Editing a minibinder against 8-oxo-dGTP diphosphatase

The target was 8-oxo-dGTP diphosphatase from a Magnetococcales bacterium.

Target sequence: MNRPVVVVAAAWIEDDAGRTLLSQRRPGDSFGMHWEFPGGKLLADETPEAALIRELQEELGITVEDPQPWSFVSHGYETFHLLMLVFHCTRFTGLPEAREVHRFGWFDLEEMTRLEFPPADLPLLSRMIKEKKGSRLGGNDGGWSPGF

Starting binder sequence: SFFELLLGDDLSEEDFEEIIEKLRKMYAEAAEDAEDDDDILVILLIVANIIRLMKKKLEKKEDKEVAKKFKKELDKLMKKVRKLVDKEIEEVDQ

All structures and binding effects here were predicted by computer, not measured in a laboratory.

The first candidate made the binder edits L41N, R52Q and D86E. The starting design, serving as the current lead, could not be placed reliably on the target, so the old residues had no known partners. The prediction put the candidate below the lead. It had no reliable placement either, leaving the loss unexplained.

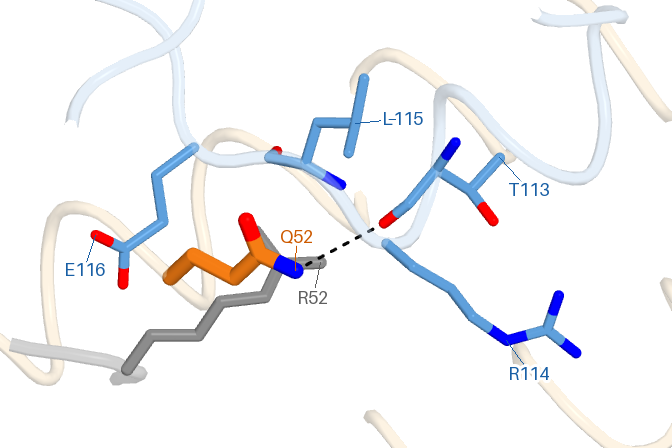
R52Q near target T113, R114, L115 and E116, with the old side chain gray, the new one orange and target residues blue. Here and below, any dashes link polar atoms that lie close in one sampled model; a bond that most other predictions lack is treated as absent in the text.

The next candidate tried R52L, K56R and V92I, again at positions without known contacts. These edits were expected to improve binding, and they became part of the current lead. The binder now had a defined pose. L52 rested against target E116, and R56 formed a salt bridge with it. Loop residue I92 lay against target I129, K132 and K133, with a backbone hydrogen bond to R136. Added nonpolar contact and a charge pair plausibly helped, though no edit could be credited alone.

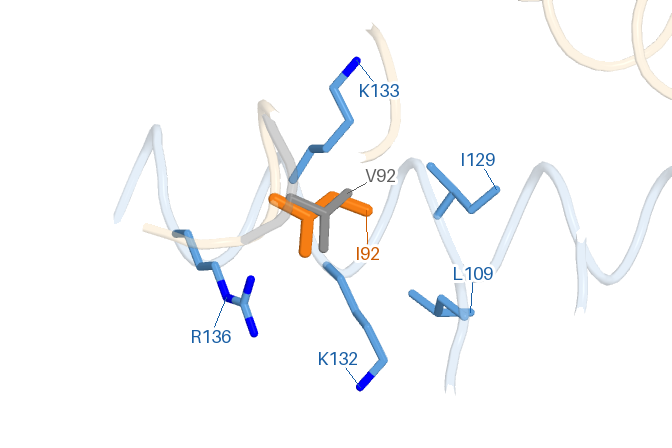
V92I near target I129, K132, K133 and R136.

R56N and R82L followed. R56 had paired with target E116, while R82, in helix 4, had hydrogen-bonded to target T113, including its backbone, and leaned against R114. Against the lead, this variant was predicted to bind far more weakly. Its pose became uncertain, probably because asparagine cannot make the salt bridge and leucine's side chain cannot make the hydrogen bonds.

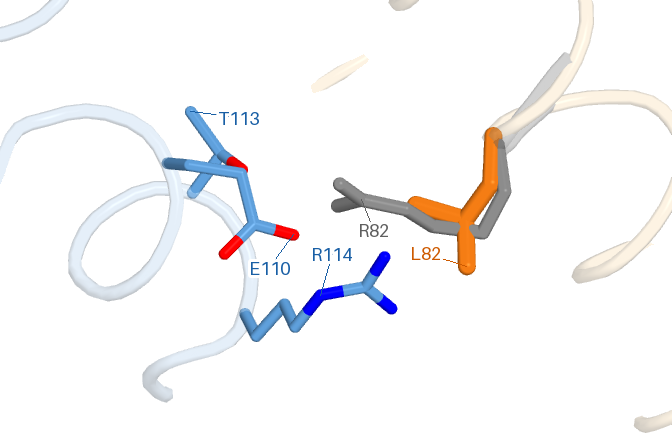
R82L near target E110, T113 and R114.

L52V, R82S and D86K altered the binder's contacts with target E116, T113 and R114, respectively. D86 had formed a salt bridge with R114, despite lying near acidic E110. The computed outcome was a loss, and no dependable pose emerged. Shorter side chains at 52 and 82 may have fallen short of their partners, and K86 may have repelled R114.

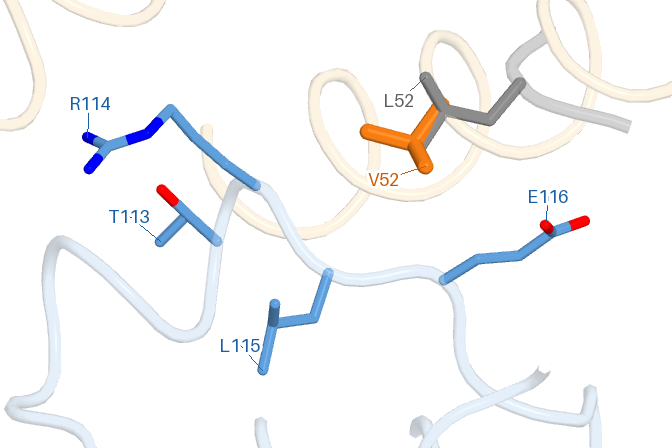
L52V near target T113, R114, L115 and E116.

N49F was paired with V85H. N49, in helix 3, had hydrogen-bonded to the backbone of target F117 and touched L122, and V85 had sat against target T113. On this prediction, the pair would make binding weaker. The binder's position was unresolved, and either ring could have crowded the interface.

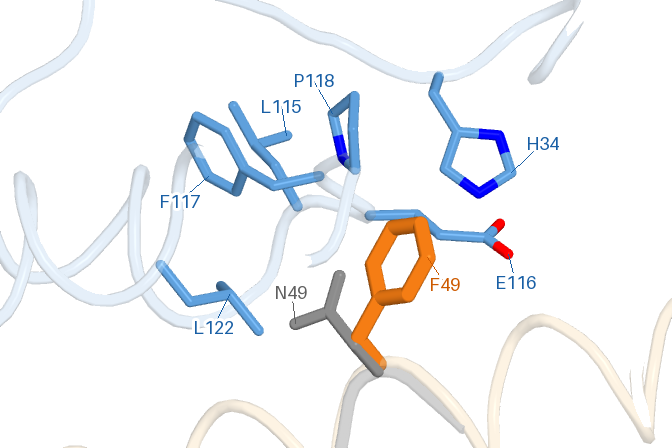
N49F near target E116, F117 and L122.

F3V changed a helix 1 residue that only grazed target P119. It left the modelled binder about as sticky as before, and was not kept. V3 had no consistent partner, suggesting that the phenylalanine had contributed little.

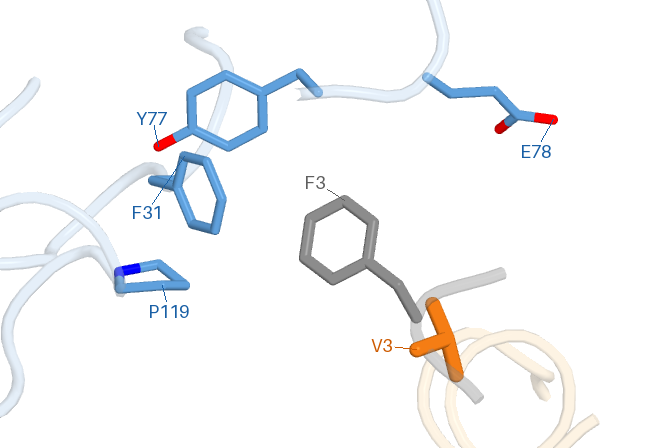
F3V near target F31, E78 and P119.

N49F was then tried alone, replacing the asparagine that met target F117 and L122. The calculation placed it below the current lead, with no trustworthy pose. This edit was therefore harmful even without V85H, plausibly because phenylalanine is bulkier and offers the target backbone no hydrogen bond.

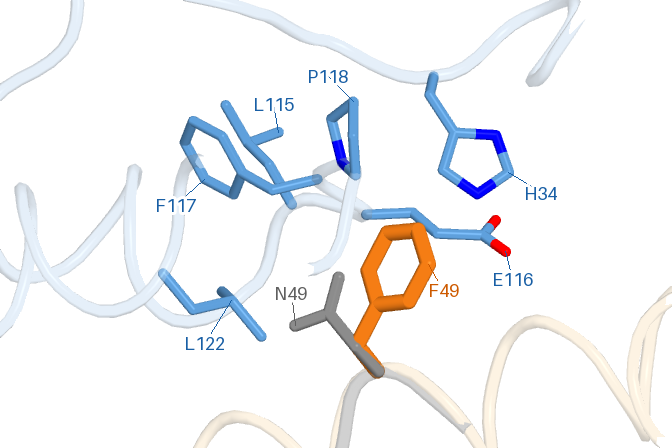
N49F beside target F117, P118 and L122.

R82N replaced the arginine that engaged target T113 and R114. It was expected to weaken binding, and the complex again failed to settle. Asparagine can form hydrogen bonds, so arginine's reach probably mattered enough to outweigh its like charge with R114.

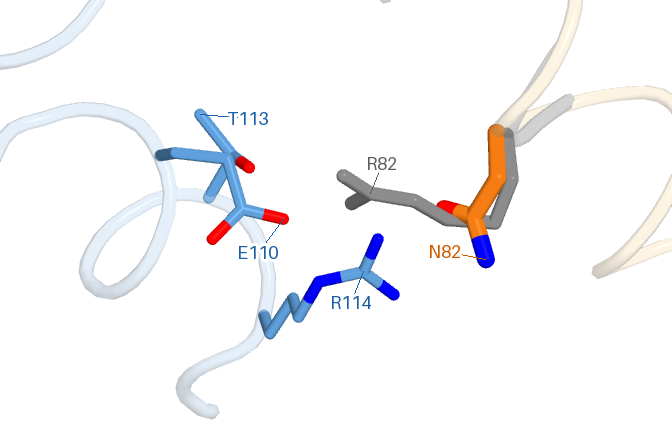
R82N near target E110, T113 and R114.

F3H revisited the light contact with target P119. This variant was predicted to bind more tightly and became the current lead. H3 lay against target F31 and P119 and hydrogen-bonded to H34. A ring with polar atoms seemed to suit this patch better than either nonpolar residue, although the hydrogen bond did not persist in later leads.

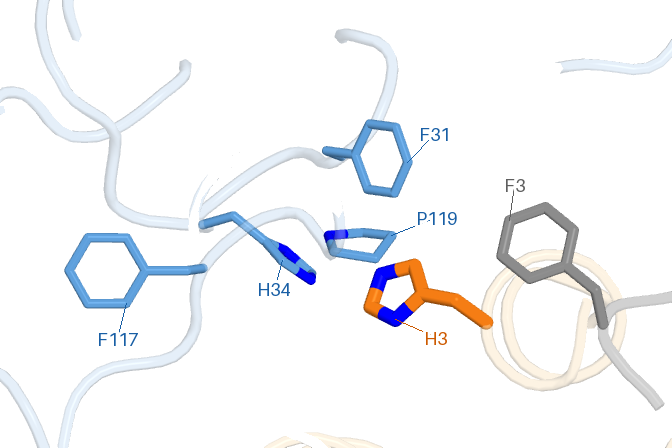
F3H near target F31, H34 and P119.

D38Y replaced a binder loop residue that touched target K130 and formed a salt bridge with it. The predicted result was a loss. The binder shifted, and Y38 merely brushed target L109 and R136. Binder L45 lost target S126, while binder E88 and E91 lost their salt bridges to K133. The aspartate had apparently helped hold the whole pose.

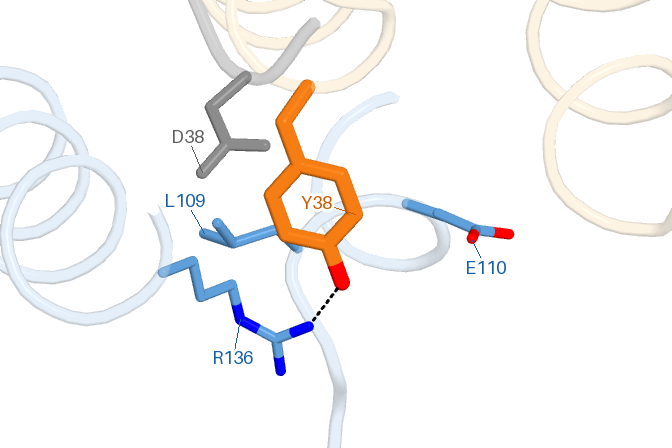
D38Y near target L109, E110 and R136.

D36E and L45S came next. Loop residue D36 had no regular partner, whereas L45, in helix 3, nestled against target T113, L125 and S126. By the prediction, these edits would make binding far weaker. No clear pose remained. Loss of the leucine's nonpolar bulk was the likelier cause, though it was not isolated.

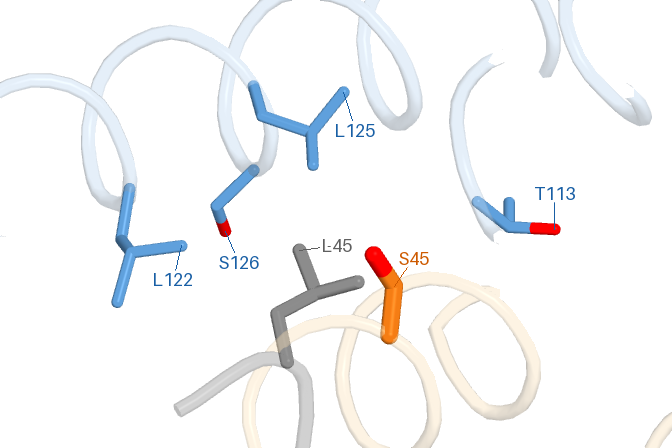
L45S near target T113, L122, L125 and S126.

I46Y changed a helix 3 residue touching target L122. It made the modelled binder stickier and was carried forward. Y46 kept L122 and reached target F148, while binder V42 gained contact with P123. The larger ring probably covered more nonpolar surface.

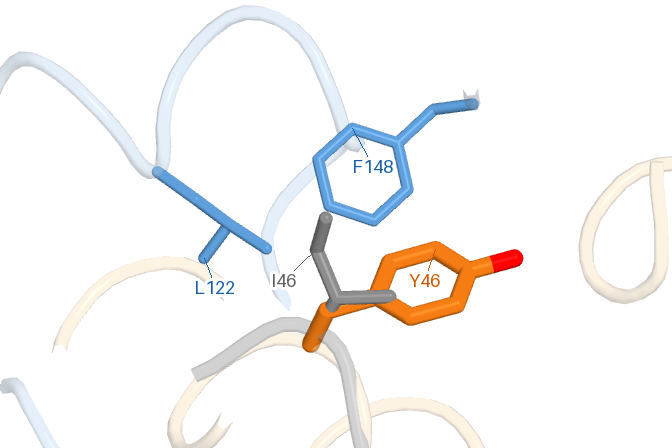
I46Y near target L122 and F148.

N49S shortened the residue hydrogen-bonded to the backbone of target F117. The prediction placed it far below the current lead. Serine kept the bond, and binder H3 even gained contact with target H34, so the contacts did not explain the drop.

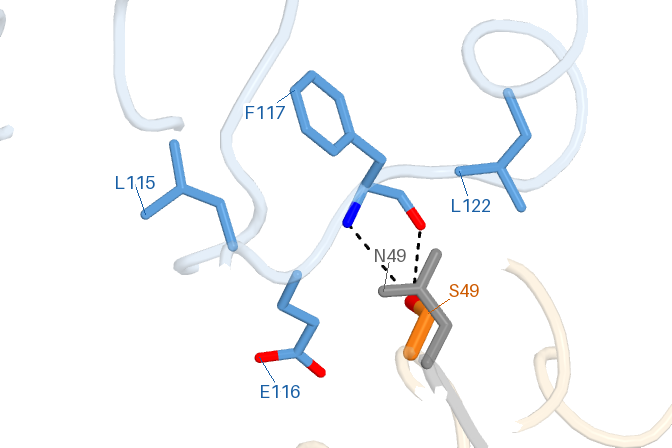
N49S near target E116, F117 and L122.

V42L and L53T both lay in helix 3. V42 had touched target P123, and L53 had skimmed target H34 and E116. Together they were expected to improve binding, and both were kept. L42 spanned target L122, P123 and S126, and T53 hydrogen-bonded to E116. Broader nonpolar contact and a hydroxyl beside the carboxylate were both plausible contributors.

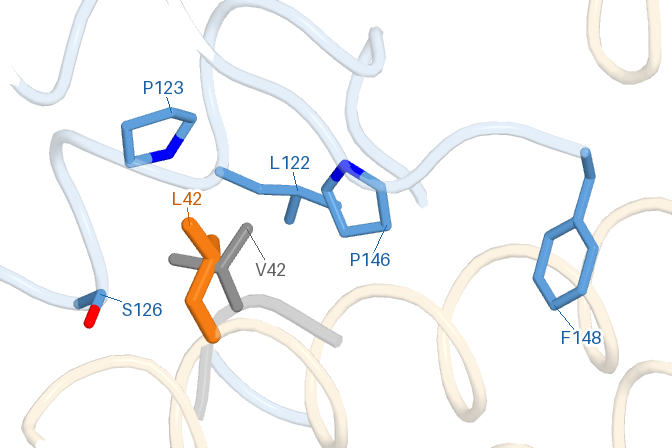
V42L near target L122, P123 and S126.

N49S was tried on this new lead, where N49 met both the target F117 backbone and L122. The variant was predicted to bind far more weakly. S49 kept the hydrogen bond but lost L122. Binder L41 also lost target K130, while binder R56 gained M33. The hydrogen bond alone was evidently insufficient.

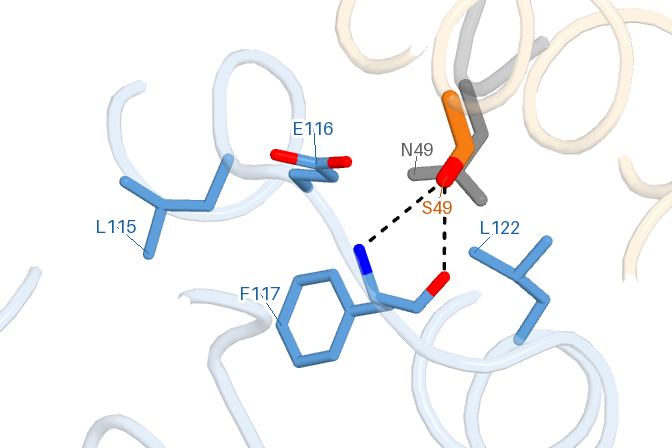
N49S beside target L115, F117 and L122.

L41R and R82I replaced a helix 3 leucine lying against target I129 and K130 and the arginine bonded to target T113. The computed outcome was a large loss, with no credible pose. R41 may have been repelled by K130, and I82 lacked arginine's reach and hydrogen-bond donors.

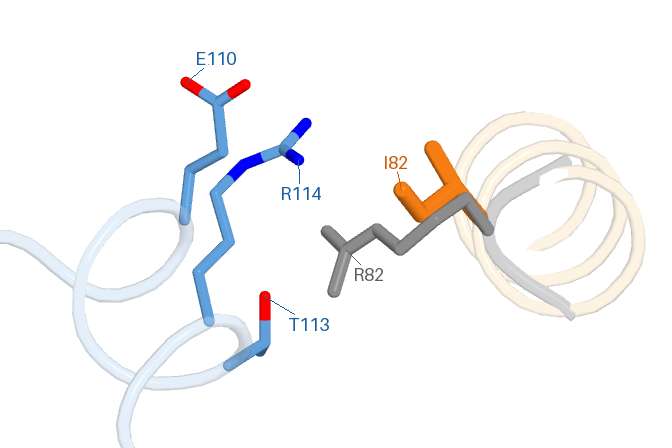
R82I near target E110, T113 and R114.

L7M was combined with N49S. L7, in helix 1, had rested on target F31, and N49 had engaged target F117 and L122. On this prediction, binding would be weaker. M7 only glanced off F31, and binder T53 gained a hydrogen bond to target H34. S49 kept both its partners, so lost contact with L122 could not be a general explanation for serine's poor showing.

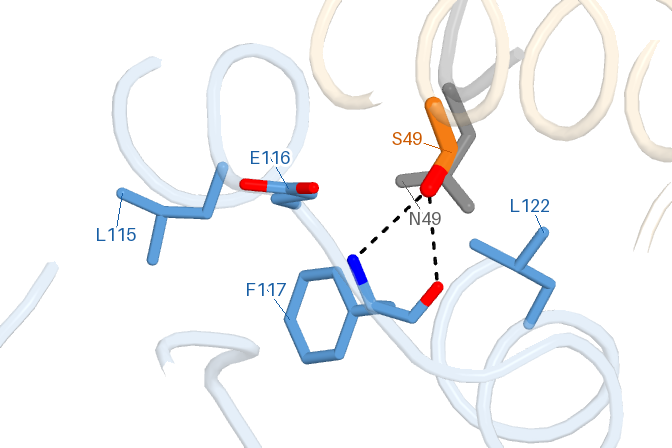
N49S near target L115, E116, F117 and L122.

L7M alone replaced the leucine against target F31. The modelled binder was about as sticky as the lead, which stayed unchanged. M7 made no lasting contact and binder H3 lost target P119. These contacts seemed dispensable, pointing to N49S as the likely cause of the preceding loss.

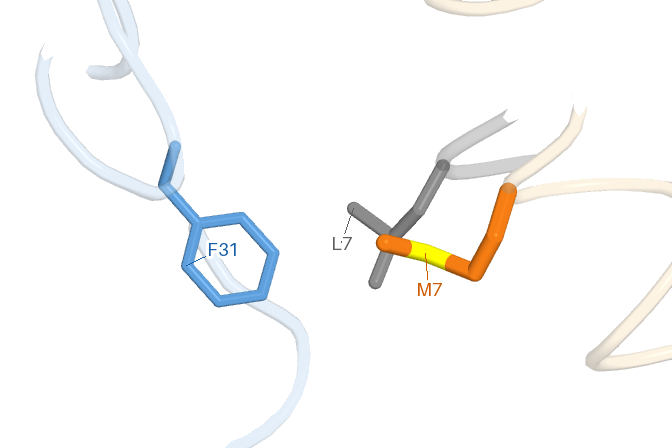
L7M near target F31.

The best design carried F3H, V42L, I46Y, R52L, L53T, K56R and V92I. It was predicted to bind far better than the start, with a confidently modelled interface in which Y46 now touched target P119 and hydrogen-bonded to its backbone.

Final binder sequence: SFHELLLGDDLSEEDFEEIIEKLRKMYAEAAEDAEDDDDILLILLYVANIILTMKRKLEKKEDKEVAKKFKKELDKLMKKVRKLVDKEIEEIDQ

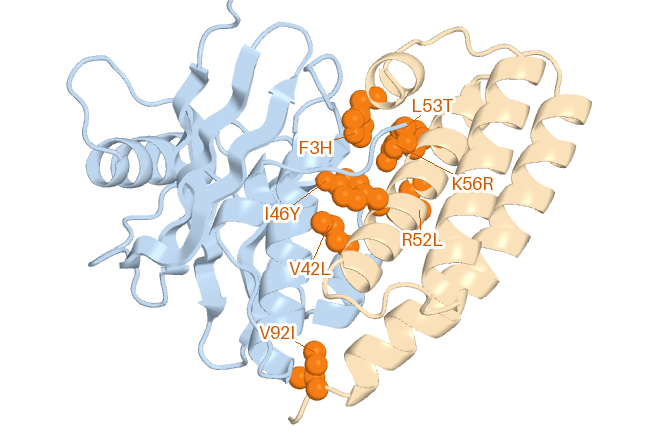
The final complex, with the target pale blue, the binder pale orange and side chains changed from the start as orange spheres.

The predictions favored a nonpolar face on binder helix 3, with L41, L42, L45 and Y46 covering target L122, P123, L125, S126 and I129. They favored N49 at the target F117 backbone, and L52, T53 and R56 around target E116. On helix 4 and the tail, the best design set R82, V85 and I89 against target T113, and I92 against target I129. Acidic D38, D86, E88 and E91 paired with target K130, R114 and K133. Histidine was preferred at position 3, though helix 1 otherwise tolerated lost contacts.

The predictions most clearly disfavored phenylalanine or serine at 49, a shorter residue at 82, and tyrosine in place of D38. Less certainly, because these edits came in combinations, they argued against shrinking L45, removing the charge at 56, or placing positive charges at 41 or 86 beside the target's basic residues.